# Minibinder design against a FeoA domain-containing protein

The target is a FeoA domain-containing protein from Erysipelotrichaceae.

Target sequence: MNASEMREQQLCEVIRVHMEEADTKRLFYLGIYEGAIIRLIQKAPLQDPYLFYVQGTHLILRKQDAQRIEVKCL

Starting binder sequence: MSEIEKRLMELYDENPEELEELALKYIAENDGKIGFVKAFFIFAHENGLSEEELNEFVEYAVEEYGFESKEEVEEIKEEILNQ

Modelled complex:
Amino acid sequence: MNASEMREQQLCEVIRVHMEEADTKRLFYLGIYEGAIIRLIQKAPLQDPYLFYVQGTHLILRKQDAQRIEVKCL
Amino acid sequence: MSEIEKRLMELYDENPEELEELALKYIAENDGKIGFVKAFFIFAHENGLSEEELNEFVEYAVEEYGFESKEEVEEIKEEILNQ
């Protein structure tokens, strides 16, 4: 399951990030890494981008990035 | 996908930060649903979409984005574009 498949308000654990090293590091500094807990707050109109809540902050990701974040929903 | 959807997504792809910064601003002041809609209206307006194109987005919001009525979305449009 990937983060673009989350339902609104669903809480999930990040299992793996399937991105190039630079993007993986960028997400790490934003709080998205293996074991992190994320919640989908809202999908935008036209289903891109996505608003997540991560570690006390809001984070916007494009659909293509959310599709590369493997999650297990709690 | 409609012509308006394609045009909006092309503009977003060319300047992702513009839409995303607007979205974060209005989400901080509203819930996520209303905040995103406000951001999309401003983004479309500032990037040259016509009144007719904005009204097509109003129809999308009623049909696909969970608003109850066209009047509700039109009020949001008028509020944000007349600031």

Every structure and outcome described here comes from a model's prediction, and none from an experiment.

## Aromatic side chains at the target loop

Step 1 is F36M+Y65W, and predicted binding deteriorates sharply versus the parent sequence, here the starting binder. In the parent, Phe36 of helix 3 lies across target Gln42 through Pro45, Pro49 and Leu51. Tyr65, in a binder loop, rests against target Lys43 through Pro45 and hydrogen-bonds to Gln42 and the Lys43 backbone. The variant has no reliable docking position, perhaps because it gives up both a broad ring and a hydroxyl.

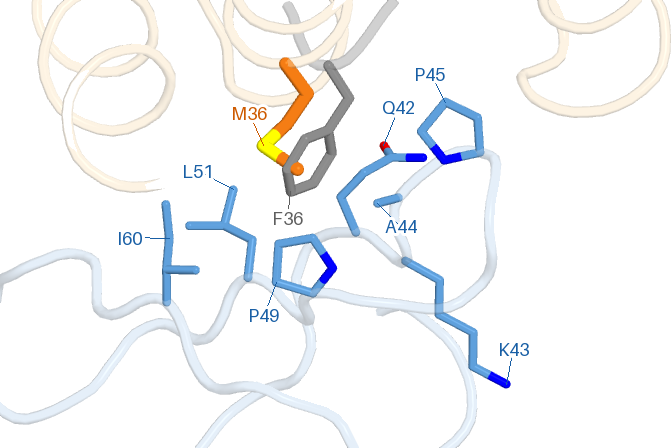
F36M beside target Gln42 through Pro45, Pro49 and Leu51, with the old side chain gray, the new one orange and target residues blue. In every panel, a dashed line is a polar contact in that particular model; some don't hold up in repeat predictions, and the text doesn't count them.

Step 2, E20Q+F57Y+Y60F, probably makes a far worse binder, as modelled. Binder Glu20, in helix 2, originally meets target Ile60. In helix 4, Phe57 touches target Pro45, while Tyr60 covers Pro45 and Leu46 and hydrogen-bonds to the Leu46 backbone. The variant cannot be placed with confidence. Phenylalanine cannot supply that bond, although any of the three changes could contribute.

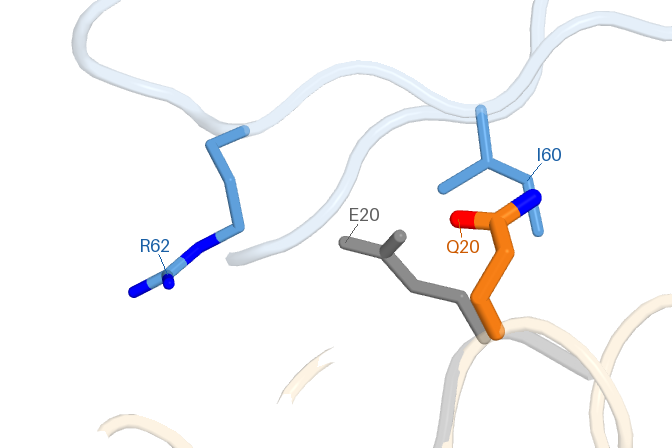
E20Q near target Ile60 and Arg62, with the variant laid onto the parent's pose.

In step 3, it seems that A23N+Y60A, placed in the parent sequence, is highly unfavorable to predicted binding. Binder Ala23, in helix 2, only grazes target Ile60, whereas truncating Tyr60 removes both a ring and a hydrogen-bonding group. No dependable complex emerges. The tyrosine is the likelier cause, but it is not changed alone.

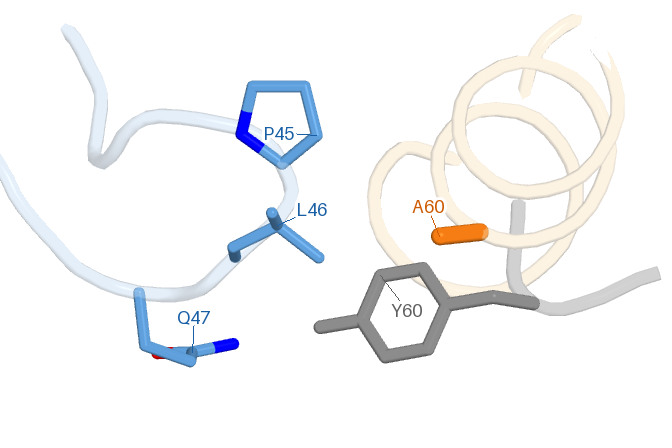
Y60A beside target Pro45, Leu46 and Gln47.

## The helices flanking target Pro45 and Leu46

Step 4 is E5Y, and computed binding deteriorates versus the parent sequence. Both glutamate and tyrosine at this helix 1 position lean against target Leu46, so the ring finds no new partner. Further along the helix, binder Tyr12 loses its hydrogen bond to target Arg62, suggesting that the added bulk shifts how the helix sits.

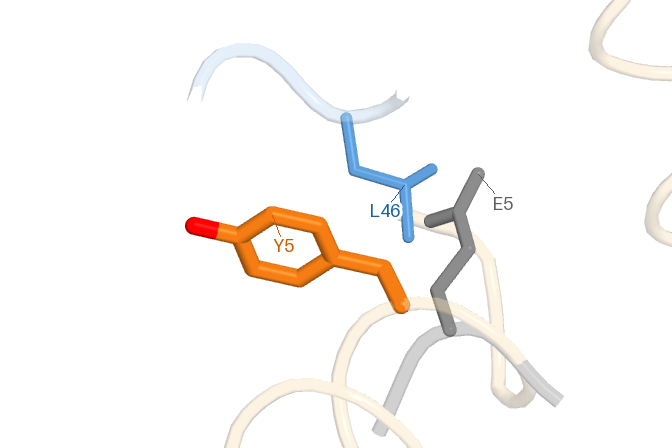
E5Y beside target Leu46.

Step 5, F57L, is predicted to give a much poorer binder. Phe57 contacts only target Pro45, yet with leucine the complex becomes uncertain. Proline rings associate well with aromatic faces, so hydrophobicity alone may be insufficient here. The phenylalanine may also support the binder's own fold.

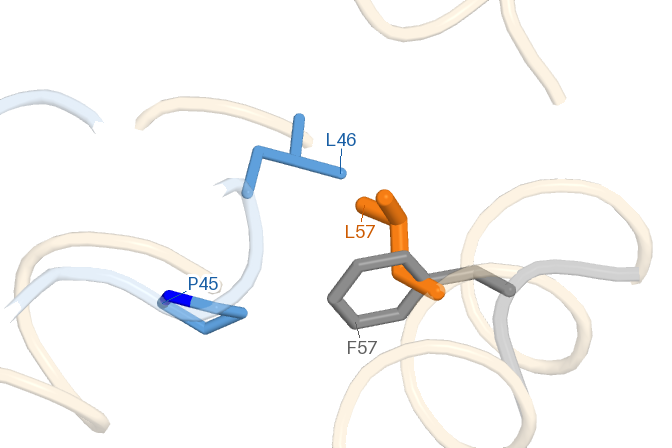
F57L beside target Pro45 and Leu46.

In step 6, Y12S+A23D+Y65H appears strongly unfavorable to modelled binding. Binder Tyr12 normally lies against target Asp48, Pro49 and Arg62, hydrogen-bonding to the arginine. Serine is probably too short for this, histidine has less reach than Tyr65, and Asp23 puts a charge near the nonpolar target Ile60. With no trustworthy pose, these effects cannot be separated.

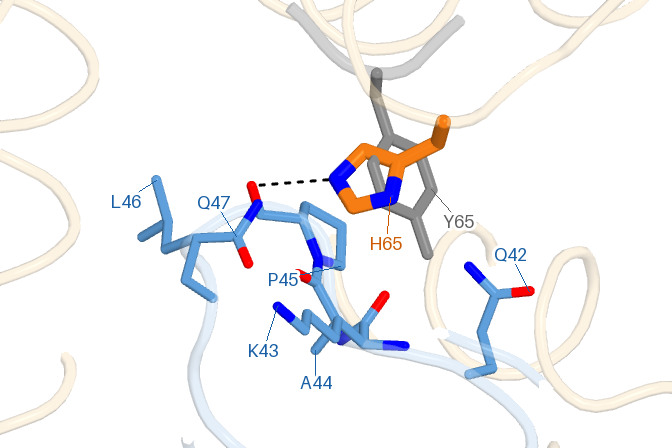
Y65H beside target Gln42 through Gln47.

Step 7 is Y65L, and predicted binding falls steeply versus the parent sequence. This change alone leaves the binder without a well-defined position. Leucine offers neither a flat face for target Lys43 through Pro45 nor a polar group for Gln42 and the Lys43 backbone. Together with the tryptophan and histidine variants, this suggests a need for tyrosine's particular pairing of ring and hydroxyl.

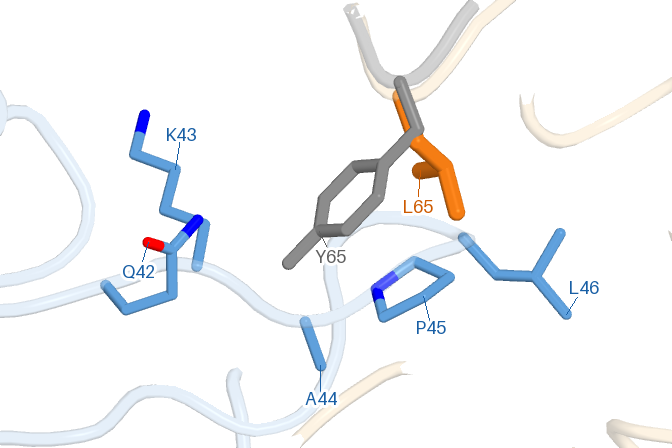
Y65L beside target Gln42 through Leu46, with the variant laid onto the parent's pose.

Step 8, E5V+A23M, probably yields a far weaker binder, according to the prediction. The parent's Glu5 touches target Leu46 and its Ala23 brushes target Ile60, but making both more hydrophobic gives no convincing complex. Valine suits helices poorly and methionine may crowd the space around position 23, though the contacts do not settle the cause.

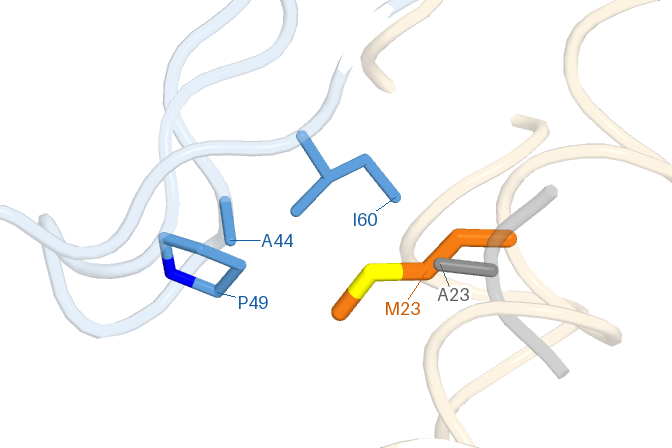
A23M near target Ala44, Pro49 and Ile60.

In step 9, it seems that F36I is very unfavorable to computed binding. The broad contact of Phe36, from target Gln42 to Leu51, gives way to an unresolved binding mode. Isoleucine is nonpolar too, but its shorter, branched shape presumably cannot span the target's strands and loop as a ring does.

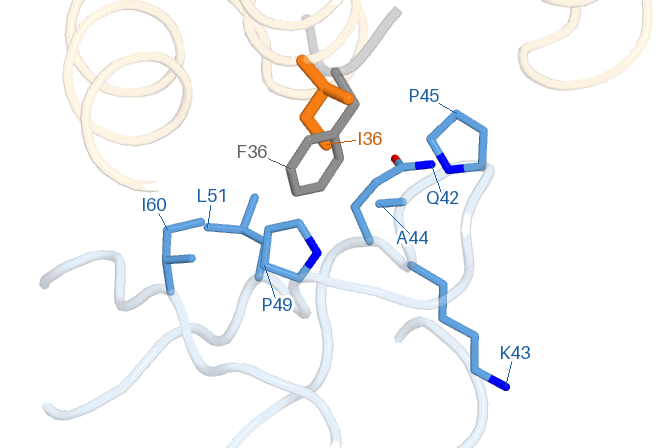
F36I facing target Gln42 through Pro45, Pro49, Leu51 and Ile60.

Step 10 is D13E+N30S+F57Y, and modelled binding deteriorates greatly, leaving the starting binder as the parent sequence. Asp13, in helix 1, forms a salt bridge with target Arg62, while Asn30, in a binder loop, has no lasting target contact. The variant does not dock reliably. Glutamate keeps the charge but alters its reach, and F57Y, shared with step 2, adds a hydroxyl to a ring beside target Pro45. Neither is isolated.

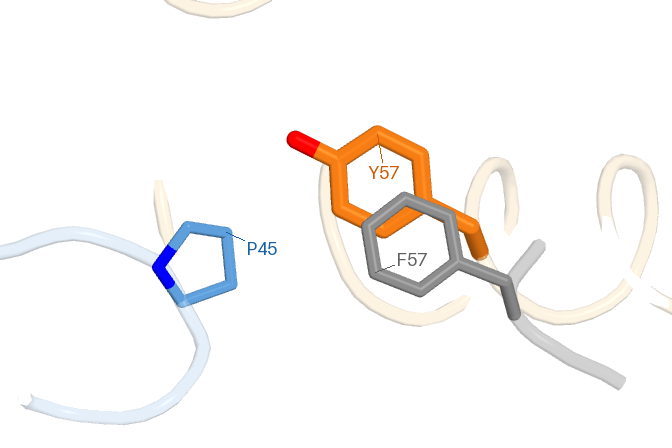
F57Y beside target Pro45.

## Helices 3 and 1 along the target's strands and loops

Step 11, G32P, is predicted to make a better binder and becomes the parent sequence. Gly32, at the start of helix 3, scarcely reaches target Gln42, whereas proline nestles against target Ile41, Gln42 and Leu51. Binder Lys33 loses its backbone hydrogen bond to Gln42, but the new nonpolar contact apparently outweighs this. Proline is also well tolerated in a helix's first turn and may stiffen it.

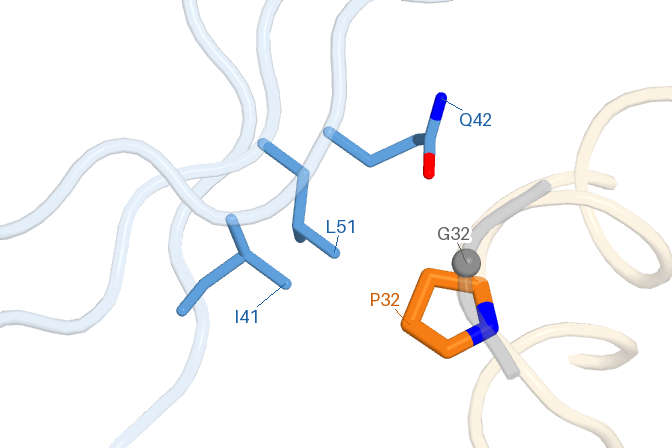
G32P beside target Ile41, Gln42 and Leu51.

In step 12, M9I+F40M, placed in the new parent sequence, looks highly unfavorable to predicted binding. Met9, in helix 1, lies against target Leu46 and Asp48, but isoleucine only skims Leu46. Phe40, in helix 3, covers target Ala44 through Leu46, but methionine hardly reaches Pro45. Binder Tyr12 also lets go of target Arg62, which meets binder Pro16 instead. The pattern suggests a looser, shifted grip on the loop.

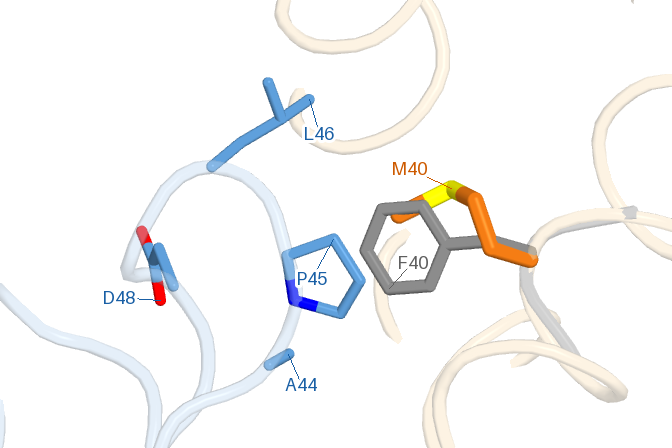
F40M near target Ala44, Pro45, Leu46 and Asp48.

Step 13 is Y12A+K33L, and expected binding drops heavily versus the parent sequence. Binder Lys33 by now has only a glancing contact with target Gln42, while Tyr12 still engages target Asp48, Pro49 and Arg62. The variant has no credible pose. As in step 6, shortening Tyr12 is a plausible cause, but it comes with another change.

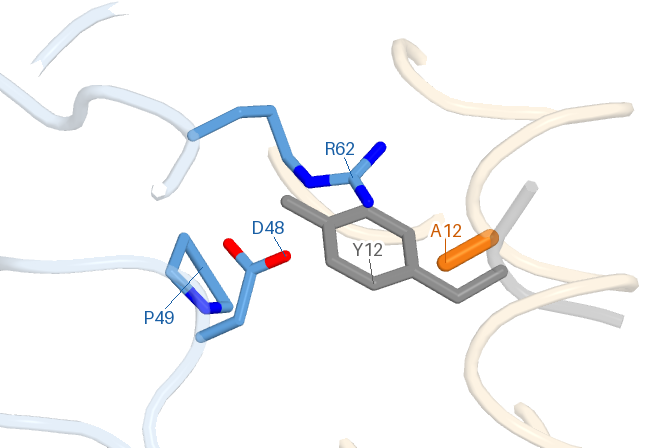
Y12A facing target Asp48, Pro49 and Arg62.

Step 14, F36M, now on its own, is modelled as a far worse binder. Phe36 in this parent also reaches target Ile60, but methionine retains only target Ala44 and Leu51. Binder Phe40 gains target Pro49, yet Pro32 slips off target Gln42, and the hydrogen bonds from Tyr12 to target Arg62 and from Tyr60 to the target Leu46 backbone disappear. The Phe36 ring therefore seems to hold the surrounding interface in register.

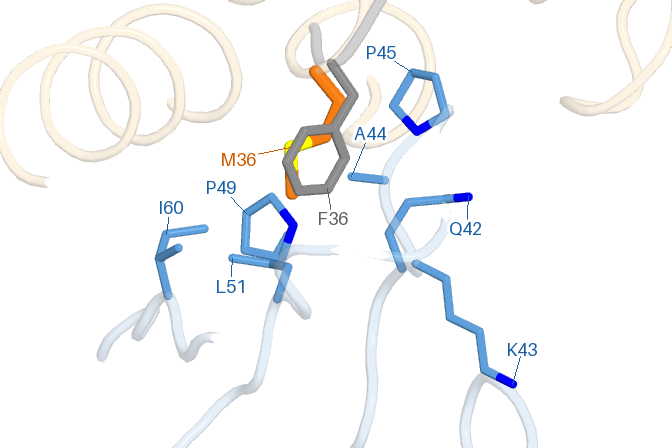
F36M facing target Gln42 through Pro45, Pro49, Leu51 and Ile60.

In step 15, it seems that M9E+F36I is severely unfavorable to predicted binding, and the binder's placement becomes uncertain. F36I did the same alone in step 9, so it may be explanation enough. Replacing Met9 with glutamate also brings a negative charge near target Asp48, which could add repulsion.

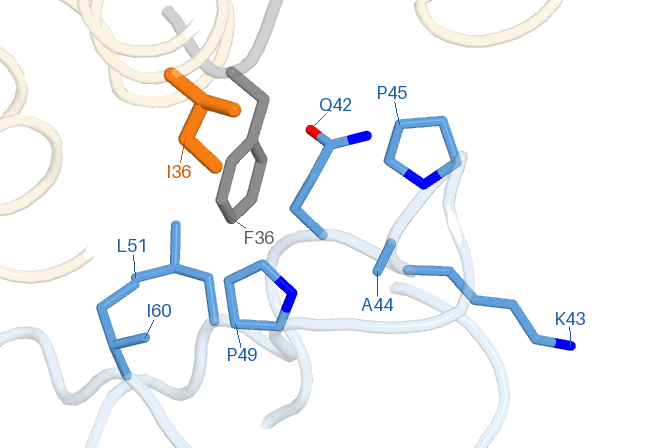
F36I near target Gln42 through Pro45, Pro49, Leu51 and Ile60.

Step 16 is M9R+F36M+F57I, and computed binding deteriorates sharply versus the parent sequence. Arg9 keeps contact with target Leu46 and hydrogen-bonds to its backbone, but Met36 holds only target Gln42 and Ala44, and Ile57 leaves target Pro45. Binder Phe40 loses target Ala44, and Tyr12 loses its bond to target Arg62. New contacts from binder Pro16 to Arg62 and Lys33 to Gln42 do not compensate. The two missing rings could easily mask any benefit from arginine.

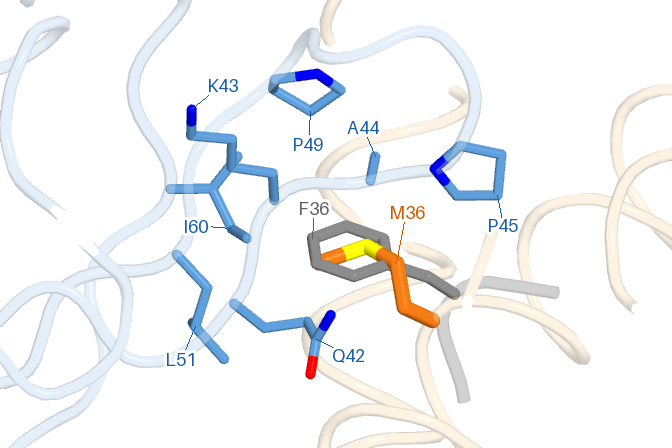
F36M near target Gln42 through Pro45, Pro49, Leu51 and Ile60.

## The margins of the interface

Step 17, M9K+N15Y+N55D, probably makes a better binder, as predicted, and all three changes enter the parent sequence. Lys9 only brushes target Leu46, where methionine lay against Leu46 and Asp48. Binder positions 15, in a loop, and 55, in helix 4, have no steady target contact before or after. The contacts thus do not explain the gain. Attraction between lysine and target Asp48 is conceivable, but no change can be credited individually.

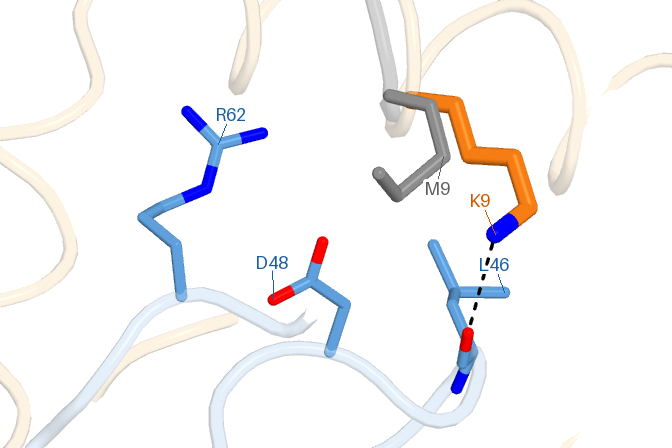
M9K near target Leu46, Asp48 and Arg62.

In step 18, A44G+A61L appears favorable to modelled binding, and the pair is carried forward. Binder position 44, in helix 3, stays clear of the target as either alanine or glycine. In helix 4, Ala61 has no persistent target contact, but leucine reaches target Pro45, joining Phe57, Tyr60 and Tyr65. Fuller enclosure of the proline is a reasonable explanation, although the glycine may contribute indirectly.

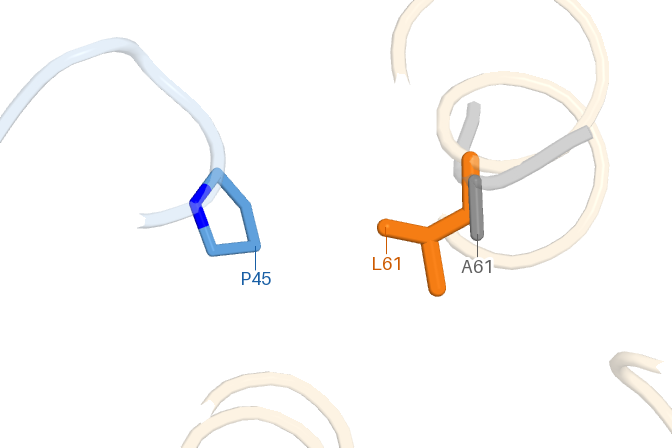
A61L beside target Pro45.

Step 19 is I42L, and predicted binding holds about steady versus the parent sequence, which is retained. Neither side chain at this helix 3 position makes lasting contact with the target, so exchanging these similar hydrophobic residues plausibly matters little.

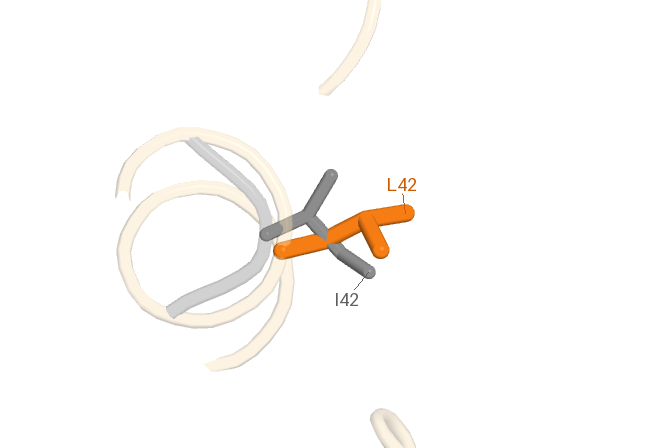
I42L, with no target residue close enough to be drawn.

## What the target wants from a binder

The best design comes from step 18 and carries M9K+N15Y+G32P+A44G+N55D+A61L. It is predicted to bind far better than the starting sequence, with a confidently modelled interface in which Lys9 now rests against target Leu46 and hydrogen-bonds to its backbone.

Final binder sequence: MSEIEKRLKELYDEYPEELEELALKYIAENDPKIGFVKAFFIFGHENGLSEEELDEFVEYLVEEYGFESKEEVEEIKEEILNQ

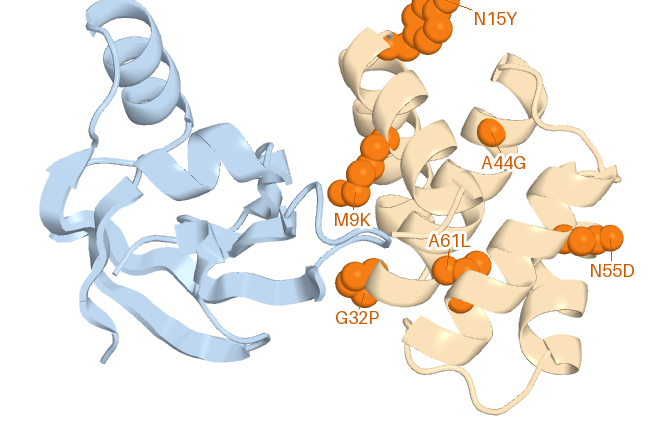
The final complex, with the target pale blue, the binder pale orange and side chains that differ from the start as orange spheres.

The predictions favor an aromatic enclosure around the target loop at Ala44, Pro45 and Leu46. Single changes support keeping binder Phe36, Phe57 and Tyr65: broad rings at the first two, and a ring with a well-placed hydroxyl at the third. Binder Phe40, Tyr60 and Tyr12 also look worth keeping, though they are only changed in combination. Tyr12 and Asp13 give target Arg62 a hydrogen bond and a salt bridge, and every variant that docks without that hydrogen bond fares worse.

Around this core, the predictions favor added nonpolar contact where a small residue leaves room: proline at binder position 32 against target Ile41, Gln42 and Leu51, and probably leucine at 61 against target Pro45. Lysine is compatible with position 9. Small size is no guarantee of room, however, since every variant that enlarges binder Ala23 does poorly, albeit with other changes present. The predictions disfavor tyrosine at position 5 and, above all, trading the central aromatic rings for aliphatic side chains.